An arginine in a loop just beyond a short, largely hydrophobic strand is the most distinctive residue of this site. The target is a pentapeptide repeat-containing protein from Streptomyces, possibly a single domain of it, and the binder is an 83-residue minibinder. All structures and binding effects described here are computed predictions, not experimental findings.

Target sequence: MLSESGHAVAGVRAKGPVIFSRCSLREATFTGTDLGGGLFADCDLRLTEFGAGGYRDLDLRGNDLSQVRGVGALQRVIVDRSQTLQLAEALAAELELTYGEDPDSA

Starting binder sequence: MKEEEENVPVYVGKDLSEEELEEVFRIVDRKLGRKKGRIKEVDIDEDKREFVIEYEDGSISIFEVEYEEGLIKLRRRRRLKAQ

Backbone model:
Amino acid sequence: MLSESGHAVAGVRAKGPVIFSRCSLREATFTGTDLGGGLFADCDLRLTEFGAGGYRDLDLRGNDLSQVRGVGALQRVIVDRSQTLQLAEALAAELELTYGEDPDSA
Amino acid sequence: MKEEEENVPVYVGKDLSEEELEEVFRIVDRKLGRKKGRIKEVDIDEDKREFVIEYEDGSISIFEVEYEEGLIKLRRRRRLKAQ
Repeated sequence: MLSESGHAVAGVRAKGPVIFSRCSLREATFTGTDLGGGLFADCDLRLTEFGAGGYRDLDLRGNDLSQVRGVGALQRVIVDRSQTLQLAEALAAELELTYGEDPDSA
Repeated sequence: MKEEEENVPVYVGKDLSEEELEEVFRIVDRKLGRKKGRIKEVDIDEDKREFVIEYEDGSISIFEVEYEEGLIKLRRRRRLKAQ
């Protein structure tokens, strides 16, 4: 079942594409799911975690991916080129990167 | 004779207007490869908890609404087509 409160979303084993449209999935966790071939359309994915599962051909275009978690699990998903920067931002936050500054800028 | 599968794995957000639902079903039809034509109207039957979609060609699709943990899951009403 899906959860909006960060509880694990387990057991969605669709035998075909699963579509989420205009859903609030903030802080939801997908674990043990096969979302391959599915679609998220106009969803709130802030702090949504994509855990172990199948995501091949999952269409994420049009969503804000800058705050998703589990970027490394999203193999073979479909995104717009502009979302590459959003995924990079999400990954940077997950990795807790430290950004260097020019020594002389301050 | 074949009817679409009884479960449409579609989840939608709550409190959408009929116009917003029209966009949702346009997206759904496109993703699922349905050649249903343009949607003429979407009607919300709150008493029966149904979404009724009328297409320009006069066909009708009816979806029952199930609430699941803050989401709305759609179930297509079963029907049979003549051969």

The binder's second strand pairs with the target strand running from V18 to S21, while its first helix lies across the side chains of target I19, L39 and that arginine, R22. Substitutions always refer to the binder. Each variant is built on, and compared with, the current lead, which at first is the starting design.

## Variant 1: E20R + K31N

In the binder's helix, E20 forms a salt bridge with target R22, while K31 rests on target I19 and L39 and hydrogen-bonds to the G37 backbone. Binding after E20R + K31N is predicted to be far worse than that of the current lead. No reliable pose emerges. Arginine may repel R22, and asparagine lacks lysine's long aliphatic stem, so either could be responsible.

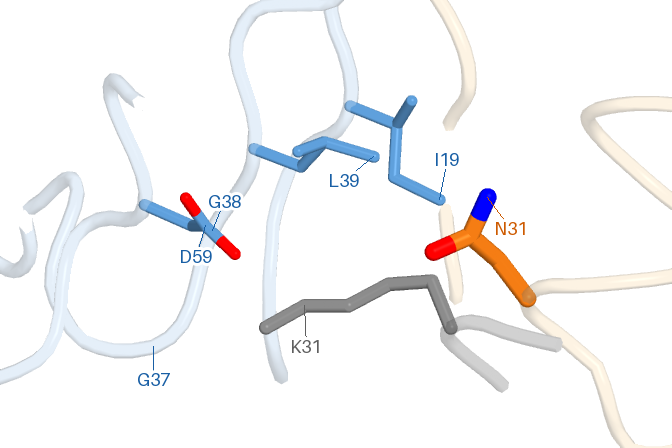
K31N near target I19, G37, L39 and D59, with the old side chain in gray, the new one in orange and target residues in blue. These views use one predicted model apiece and draw its polar contacts as dashes; the text follows the consensus of the predictions, so the two can differ.

## Variant 2: V12I + L16F

Binder V12 only grazes target S21 and C23, and L16, in the following loop, leans on target R22. The V12I + L16F variant is predicted to lose much of its affinity. The complex cannot be modelled with confidence. Both replacements stay hydrophobic but add bulk, which may suggest limited room here.

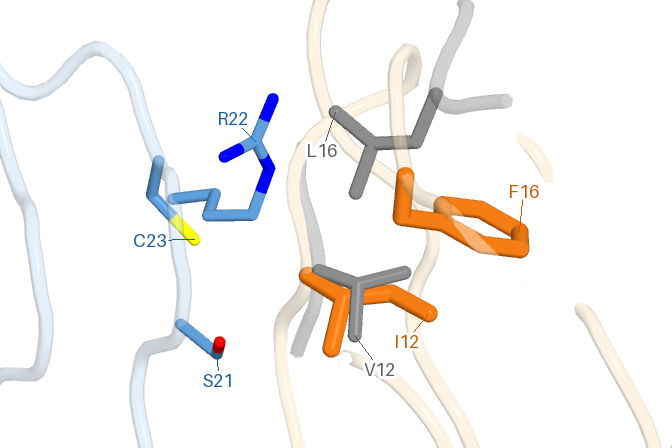
V12I + L16F beside target S21, R22 and C23.

## Variant 3: Y11F + L71K

Binder Y11 lies against target L2, V18 and F20 and pairs through its backbone with I19 and S21. Binder L71, on the sixth strand, touches target L2 and C23. If Y11F + L71K were made, binding would probably be severely compromised. The binder's placement becomes uncertain. Losing the tyrosine hydroxyl and bringing a charge to a nonpolar contact are both plausible costs.

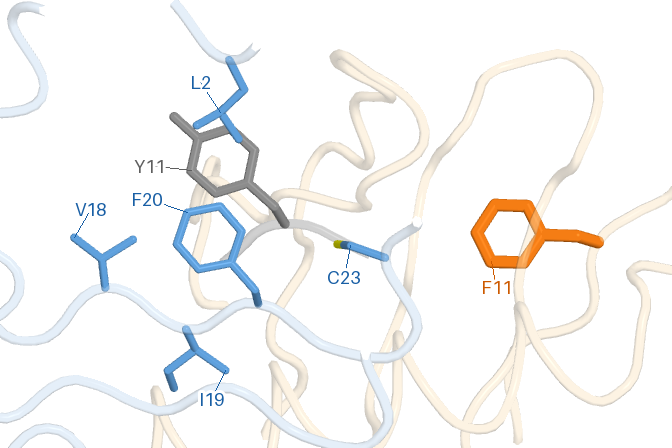
Y11F, overlaid on the earlier design's pose, near target L2, V18 and F20.

## Variant 4: V10S + E23K

Binder V10 sits against target I19, and E23 forms a salt bridge with target R22, although it is also near the like-charged D42. Once V10S + E23K is made, the binder is expected to grip far more loosely than the current lead. No dependable arrangement is found. Serine probably covers I19 poorly, and lysine would turn attraction to R22 into repulsion.

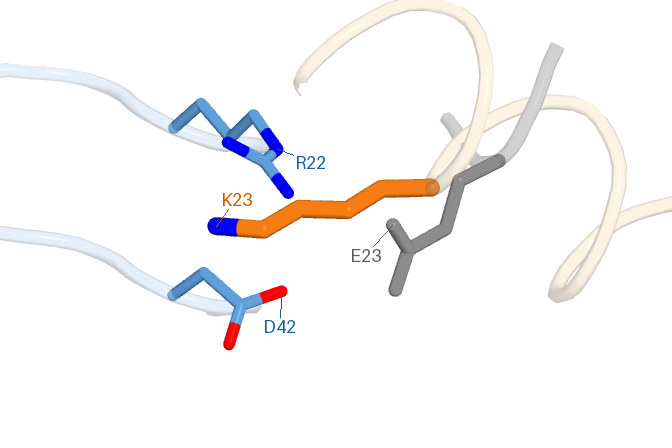
E23K, overlaid on the earlier design's pose, with target R22 and D42.

## Variant 5: Y11L + E69Q

The ring of binder Y11 meets target L2, V18 and F20, while the loop residue E69 touches target M1. Predicted binding after Y11L + E69Q falls far below that of the current lead. The pose is unresolved. Leucine may fill the ring's space poorly, although a cost from neutralizing E69 cannot be excluded.

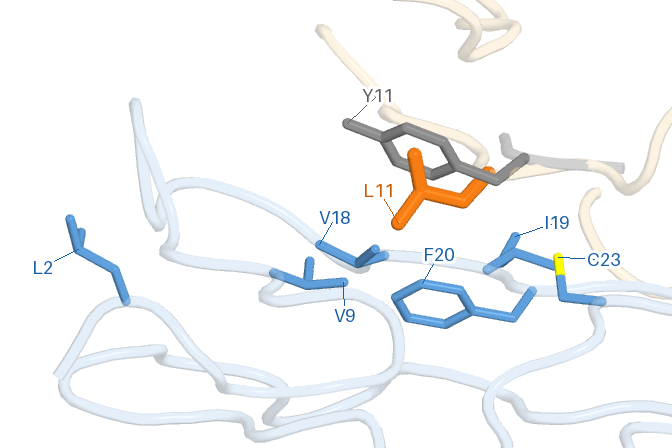
Y11L among target L2, V9, V18 and F20.

## Variant 6: G13Y + V24F

Binder G13 makes backbone hydrogen bonds with target S21 and R22, and V24 packs against the same residues from the helix. The G13Y + V24F variant is predicted to suffer a large loss of affinity. It yields no trustworthy complex. Two aromatic rings probably crowd a spot where the chains approach closely.

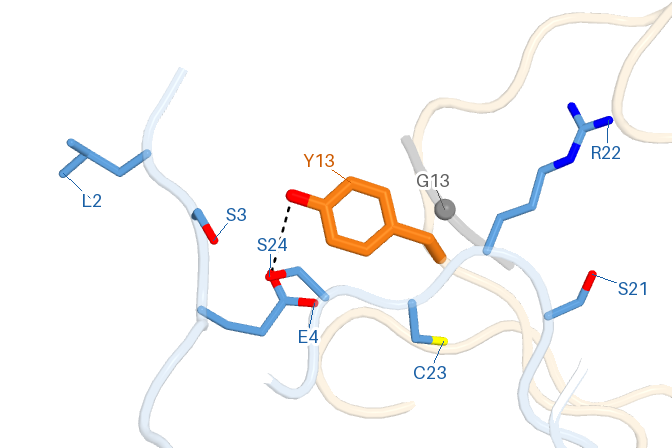
G13Y near target S21, R22, C23 and S24.

## Variant 7: V24W + E69W

Binder V24 adjoins target S21 and R22, and E69 lies against target M1. If V24W + E69W were made, binding would probably be greatly weakened. Again the binder has no settled position. Tryptophan at 24 may, like phenylalanine, be too large to fit between helix and target, though neither is tested alone.

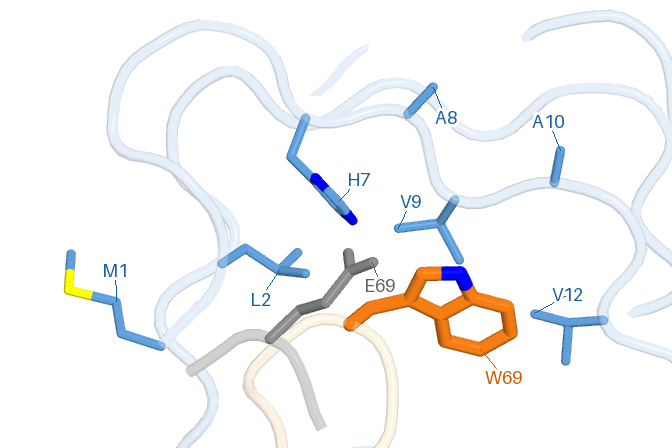
E69W near target M1, H7, V9 and V12.

## Variant 8: E23V + E69S

Binder E23 pairs its charge with target R22, and E69 contacts target M1. With E23V + E69S in place, the modelled grip is much looser than that of the current lead. No credible pose is available to inspect. Valine cannot form the salt bridge, a reasonable explanation, but the shorter residue at 69 may contribute.

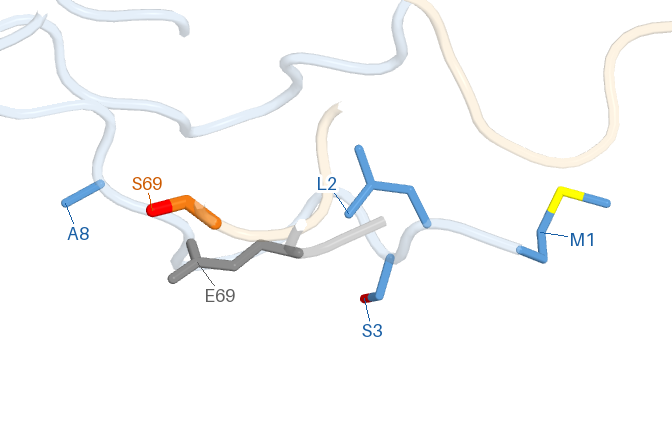
E69S with target M1, L2, S3 and A8.

## Variant 9: G13S + K48D

Binder G13 hydrogen-bonds to the backbones of target S21 and R22, whereas K48 has no persistent target contact. Binding after G13S + K48D is predicted to be worse than that of the current lead. Serine keeps the bond to R22 but not to S21, and binder I27 loses contact with target A41. Serine may disturb the end of the paired strand without adding useful packing; an indirect effect of K48D is also possible.

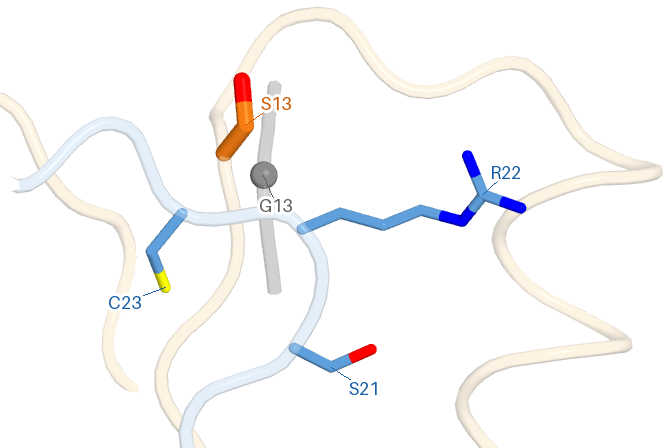
G13S beside target S21, R22 and C23.

## Variant 10: V12E + E20D

Binder V12 lies at the margin of target S21 and C23, and E20 both packs and pairs its charge with target R22. The V12E + E20D variant is predicted to lose affinity sharply. Its binding mode is indeterminate. Glutamate may be poorly accommodated in the strand, and aspartate, though still acidic, has less reach toward R22.

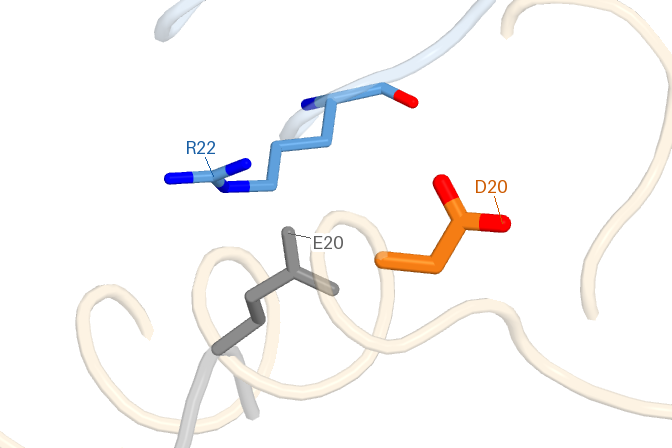
E20D, overlaid on the earlier design's pose, with target R22.

## Variant 11: P9T + I72L

Binder P9 touches target V18 and makes a backbone hydrogen bond with I19, while I72 has no lasting contact with the target. If P9T + I72L were made, binding would probably be improved. T9 bonds to the backbones of both target P17 and I19, and binder N7 now reaches target K15. Unlike proline, threonine has a backbone NH to donate, and it favors strands, so longer pairing is the likely benefit. L72 still makes no steady contact, though it could act through the fold. Both substitutions are carried forward as the current lead.

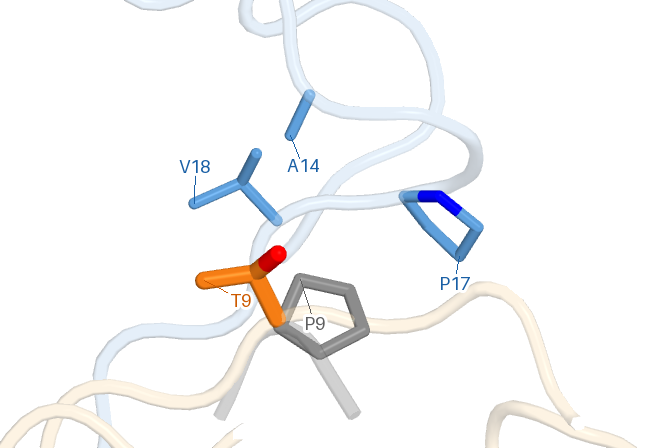
P9T near target A14, P17 and V18.

## Variant 12: N7E + G13P

Binder N7 rests against target K15, and G13 bonds to the backbones of target S21 and R22. Once N7E + G13P is made, the binder is expected to grip more tightly than the current lead. P13 trades those hydrogen bonds for packing on target R22 and C23, and E7 stays against K15. Proline may stiffen the loop while supplying a compact nonpolar surface, and glutamate may complement the lysine, although no salt bridge appears.

Elsewhere, packing is lost between binder E20 and target R22, binder I27 and target A41, and binder K31 and target I19. K31 also comes near the like-charged target R61. The pair is retained in the current lead.

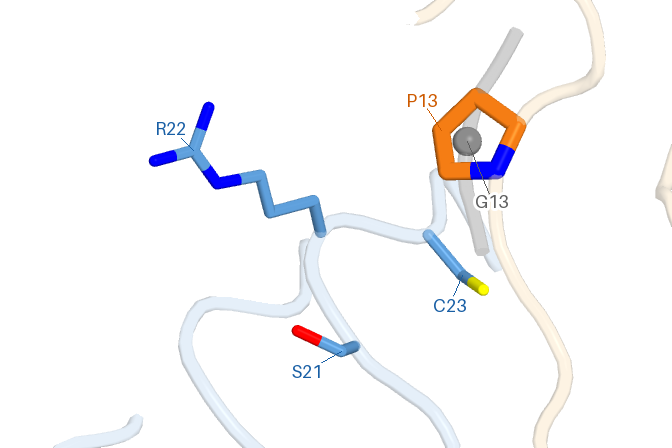
G13P beside target S21, R22 and C23.

## Variant 13: I27L + K31F

Binder I27 now only skims target L39 and D42. K31 packs on target L39 and forms a salt bridge with D59, but lies close to R61. The I27L + K31F variant is predicted to gain affinity. L27 reaches target A41, and F31 covers target I19, G38 and L39. Better coverage of this nonpolar patch, perhaps with relief of the repulsion from R61, appears to outweigh the lost salt bridge. Both substitutions join the current lead, their separate contributions unknown.

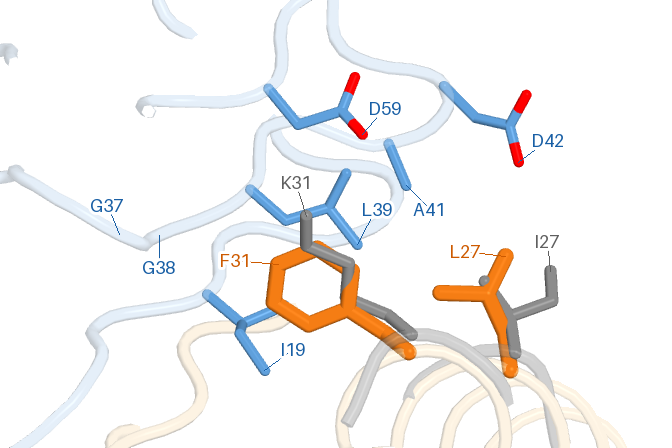
K31F + I27L near target I19, G38, L39, A41 and D59.

## Variant 14: Y11F + P13G

In the current lead, binder Y11 contacts target V9, V18 and F20, and P13 contacts target R22 and C23. If Y11F + P13G were made, binding would probably be badly compromised. F11 keeps the strand pairing but loses V9, and G13 regains a backbone bond to target S21 at the expense of proline's packing. Binder V24 and V28 part from target R22 and I19, respectively. New contacts elsewhere, including a salt bridge from binder E20 to R22, apparently cannot offset the looser fit.

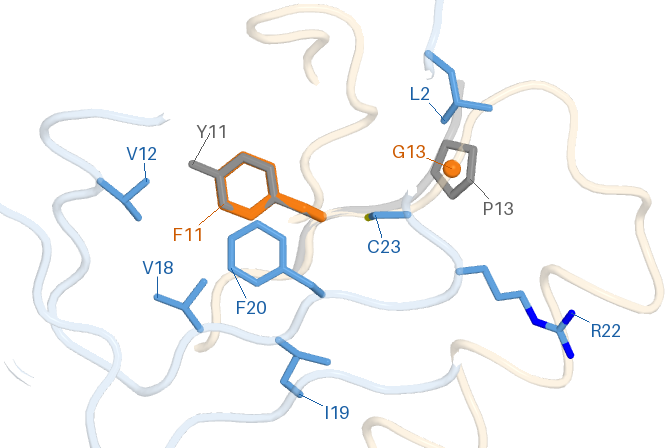
Y11F + P13G with target V18, F20, R22 and C23.

## Variant 15: P13W + E69W

Binder P13 sits against target R22 and C23, while E69 now just brushes target A8. Once P13W + E69W is made, the predicted grip is far looser than that of the current lead. W13 contacts target S3 instead, and W69 spreads over target H7, V9 and V12. The added surface near the target's N-terminus seems a poor exchange for proline's fit, though the contacts do not fully explain so large a decline.

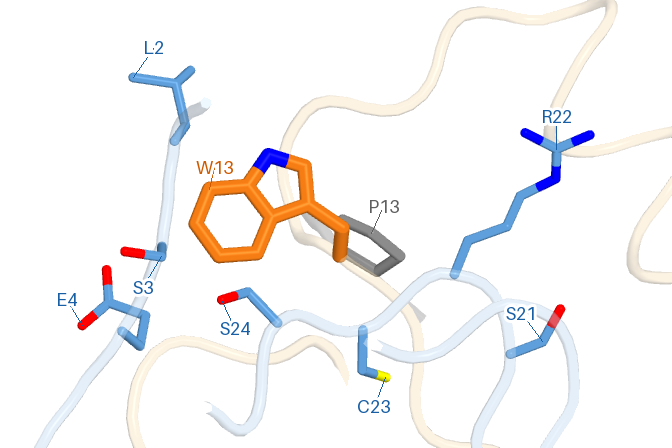
P13W near target S3, R22 and C23.

## Variant 16: E20W + V24I

Binder E20 has only marginal contact with target R22 at this stage, whereas V24 packs on target S21 and R22. Binding after E20W + V24I is predicted to be much worse than that of the current lead. W20 lies against R22, but the pose shifts, I24 scarcely reaches S21, and binder V28 leaves target I19. The extra bulk probably displaces the helix, consistent with the other enlargements at 24.

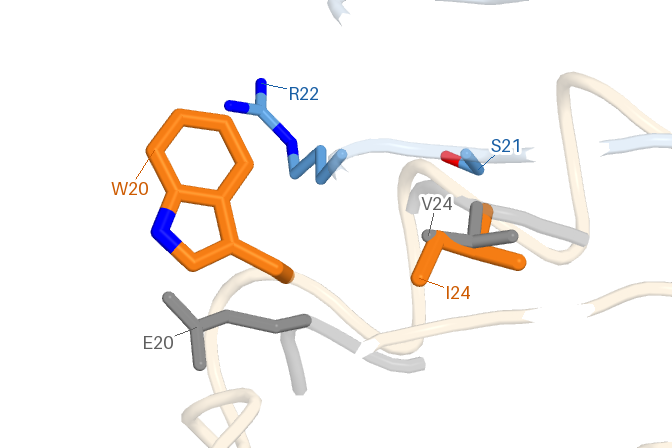
V24I + E20W beside target S21 and R22.

## Variant 17: P13E + L71Y

Binder P13 and L71 both touch target C23, and P13 also meets R22. The P13E + L71Y variant is predicted to lose affinity. E13 contacts R22 without forming a salt bridge and gives up C23. Y71 extends over target C23, S24 and L25 and hydrogen-bonds to the S24 backbone. Losing proline's rigidity and packing may outweigh these additions, so tyrosine itself is not necessarily harmful.

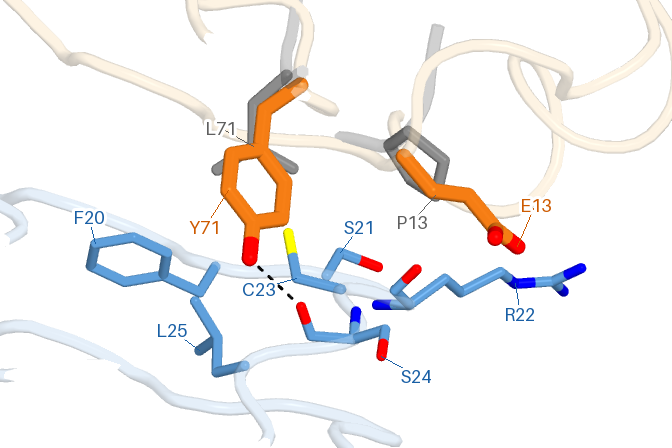
L71Y + P13E with target R22, C23, S24 and L25.

## Variant 18: E23D + F31H

Binder E23 forms a salt bridge with target R22, and F31 covers target I19, G38 and L39. If E23D + F31H were made, binding would probably be about the same. D23 hardly reaches R22, but binder E20 takes up the salt bridge. H31 keeps contact with L39, loses I19 and hydrogen-bonds to the backbones of target G37 and G38. Each loss appears to be compensated, and the current lead stays as it is.

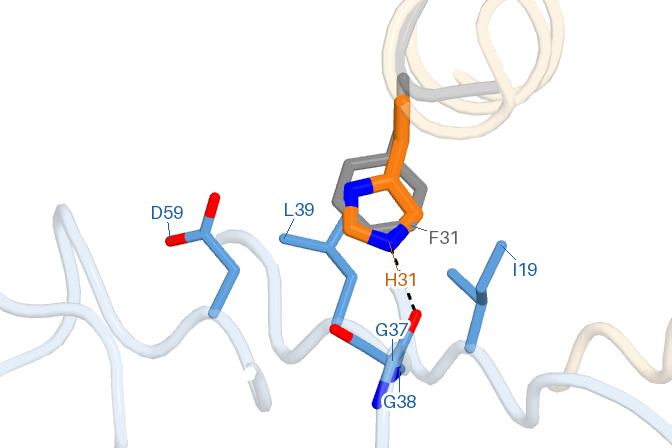
F31H near target I19, G37, G38 and L39.

## Variant 19: E7D + Y11P

Binder E7 touches target K15, while Y11 packs on target V9, V18 and F20 and pairs with the backbones of I19 and S21. Once E7D + Y11P is made, the binder is expected to hold the target far more loosely than the current lead does. D7 still meets K15, but P11 loses the backbone hydrogen bonds. The pose shifts, and binder P13 comes away from target R22 and C23. Proline's missing NH probably breaks the strand pairing at its center.

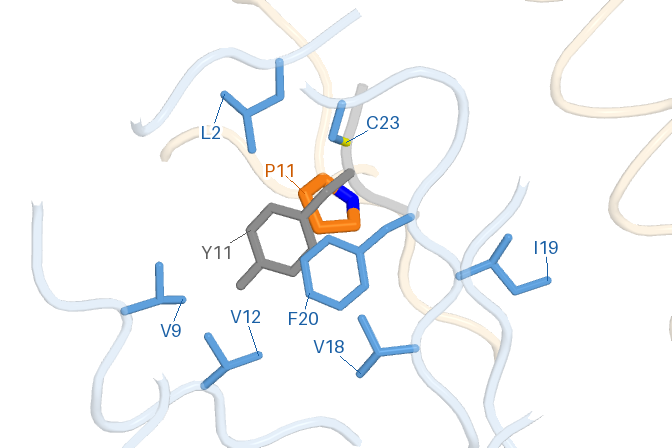
Y11P among target L2, V18, I19 and F20.

## What the predictions favor

The best design is variant 13, which carries N7E + P9T + G13P + I27L + K31F + I72L. It has a confidently modelled interface and is predicted to bind far better than the starting design.

Final binder sequence: MKEEEEEVTVYVPKDLSEEELEEVFRLVDRFLGRKKGRIKEVDIDEDKREFVIEYEDGSISIFEVEYEEGLLKLRRRRRLKAQ

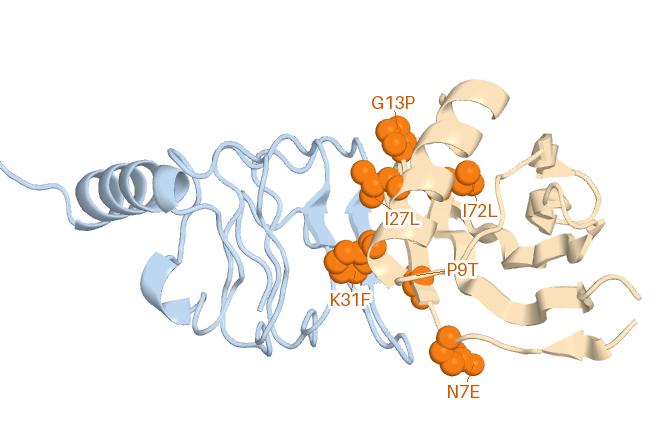
The final complex, with the target in pale blue, the binder in pale orange and side chains that differ from the start as orange spheres.

Because every variant changes two residues, preferences at single positions remain inferences. The predictions favor a binder strand that pairs without interruption from target P17 to S21, with threonine at binder position 9 and tyrosine at 11 resting on target V9, V18 and F20. Beyond the strand, proline at 13 suits target R22 and C23, flanked by leucines at 16 and 71. Before it, glutamate at 7 lies beside target K15.

On the binder's helix, they favor a small valine at 24 against target S21 and R22, and an acidic residue at 20 or 23 within reach of that arginine. Target I19, L39 and A41 are best covered by leucine at binder position 27, valine at 28 and a ring at 31, either phenylalanine or, as tested alongside E23D, histidine.

They disfavor proline in the middle of the paired strand, other replacements for binder Y11, positive charges facing target R22, and bulky side chains at binder positions 13 and 24. Extra contacts at the edge of the site show no sign of making up for a disturbed fit along the strand and around the arginine.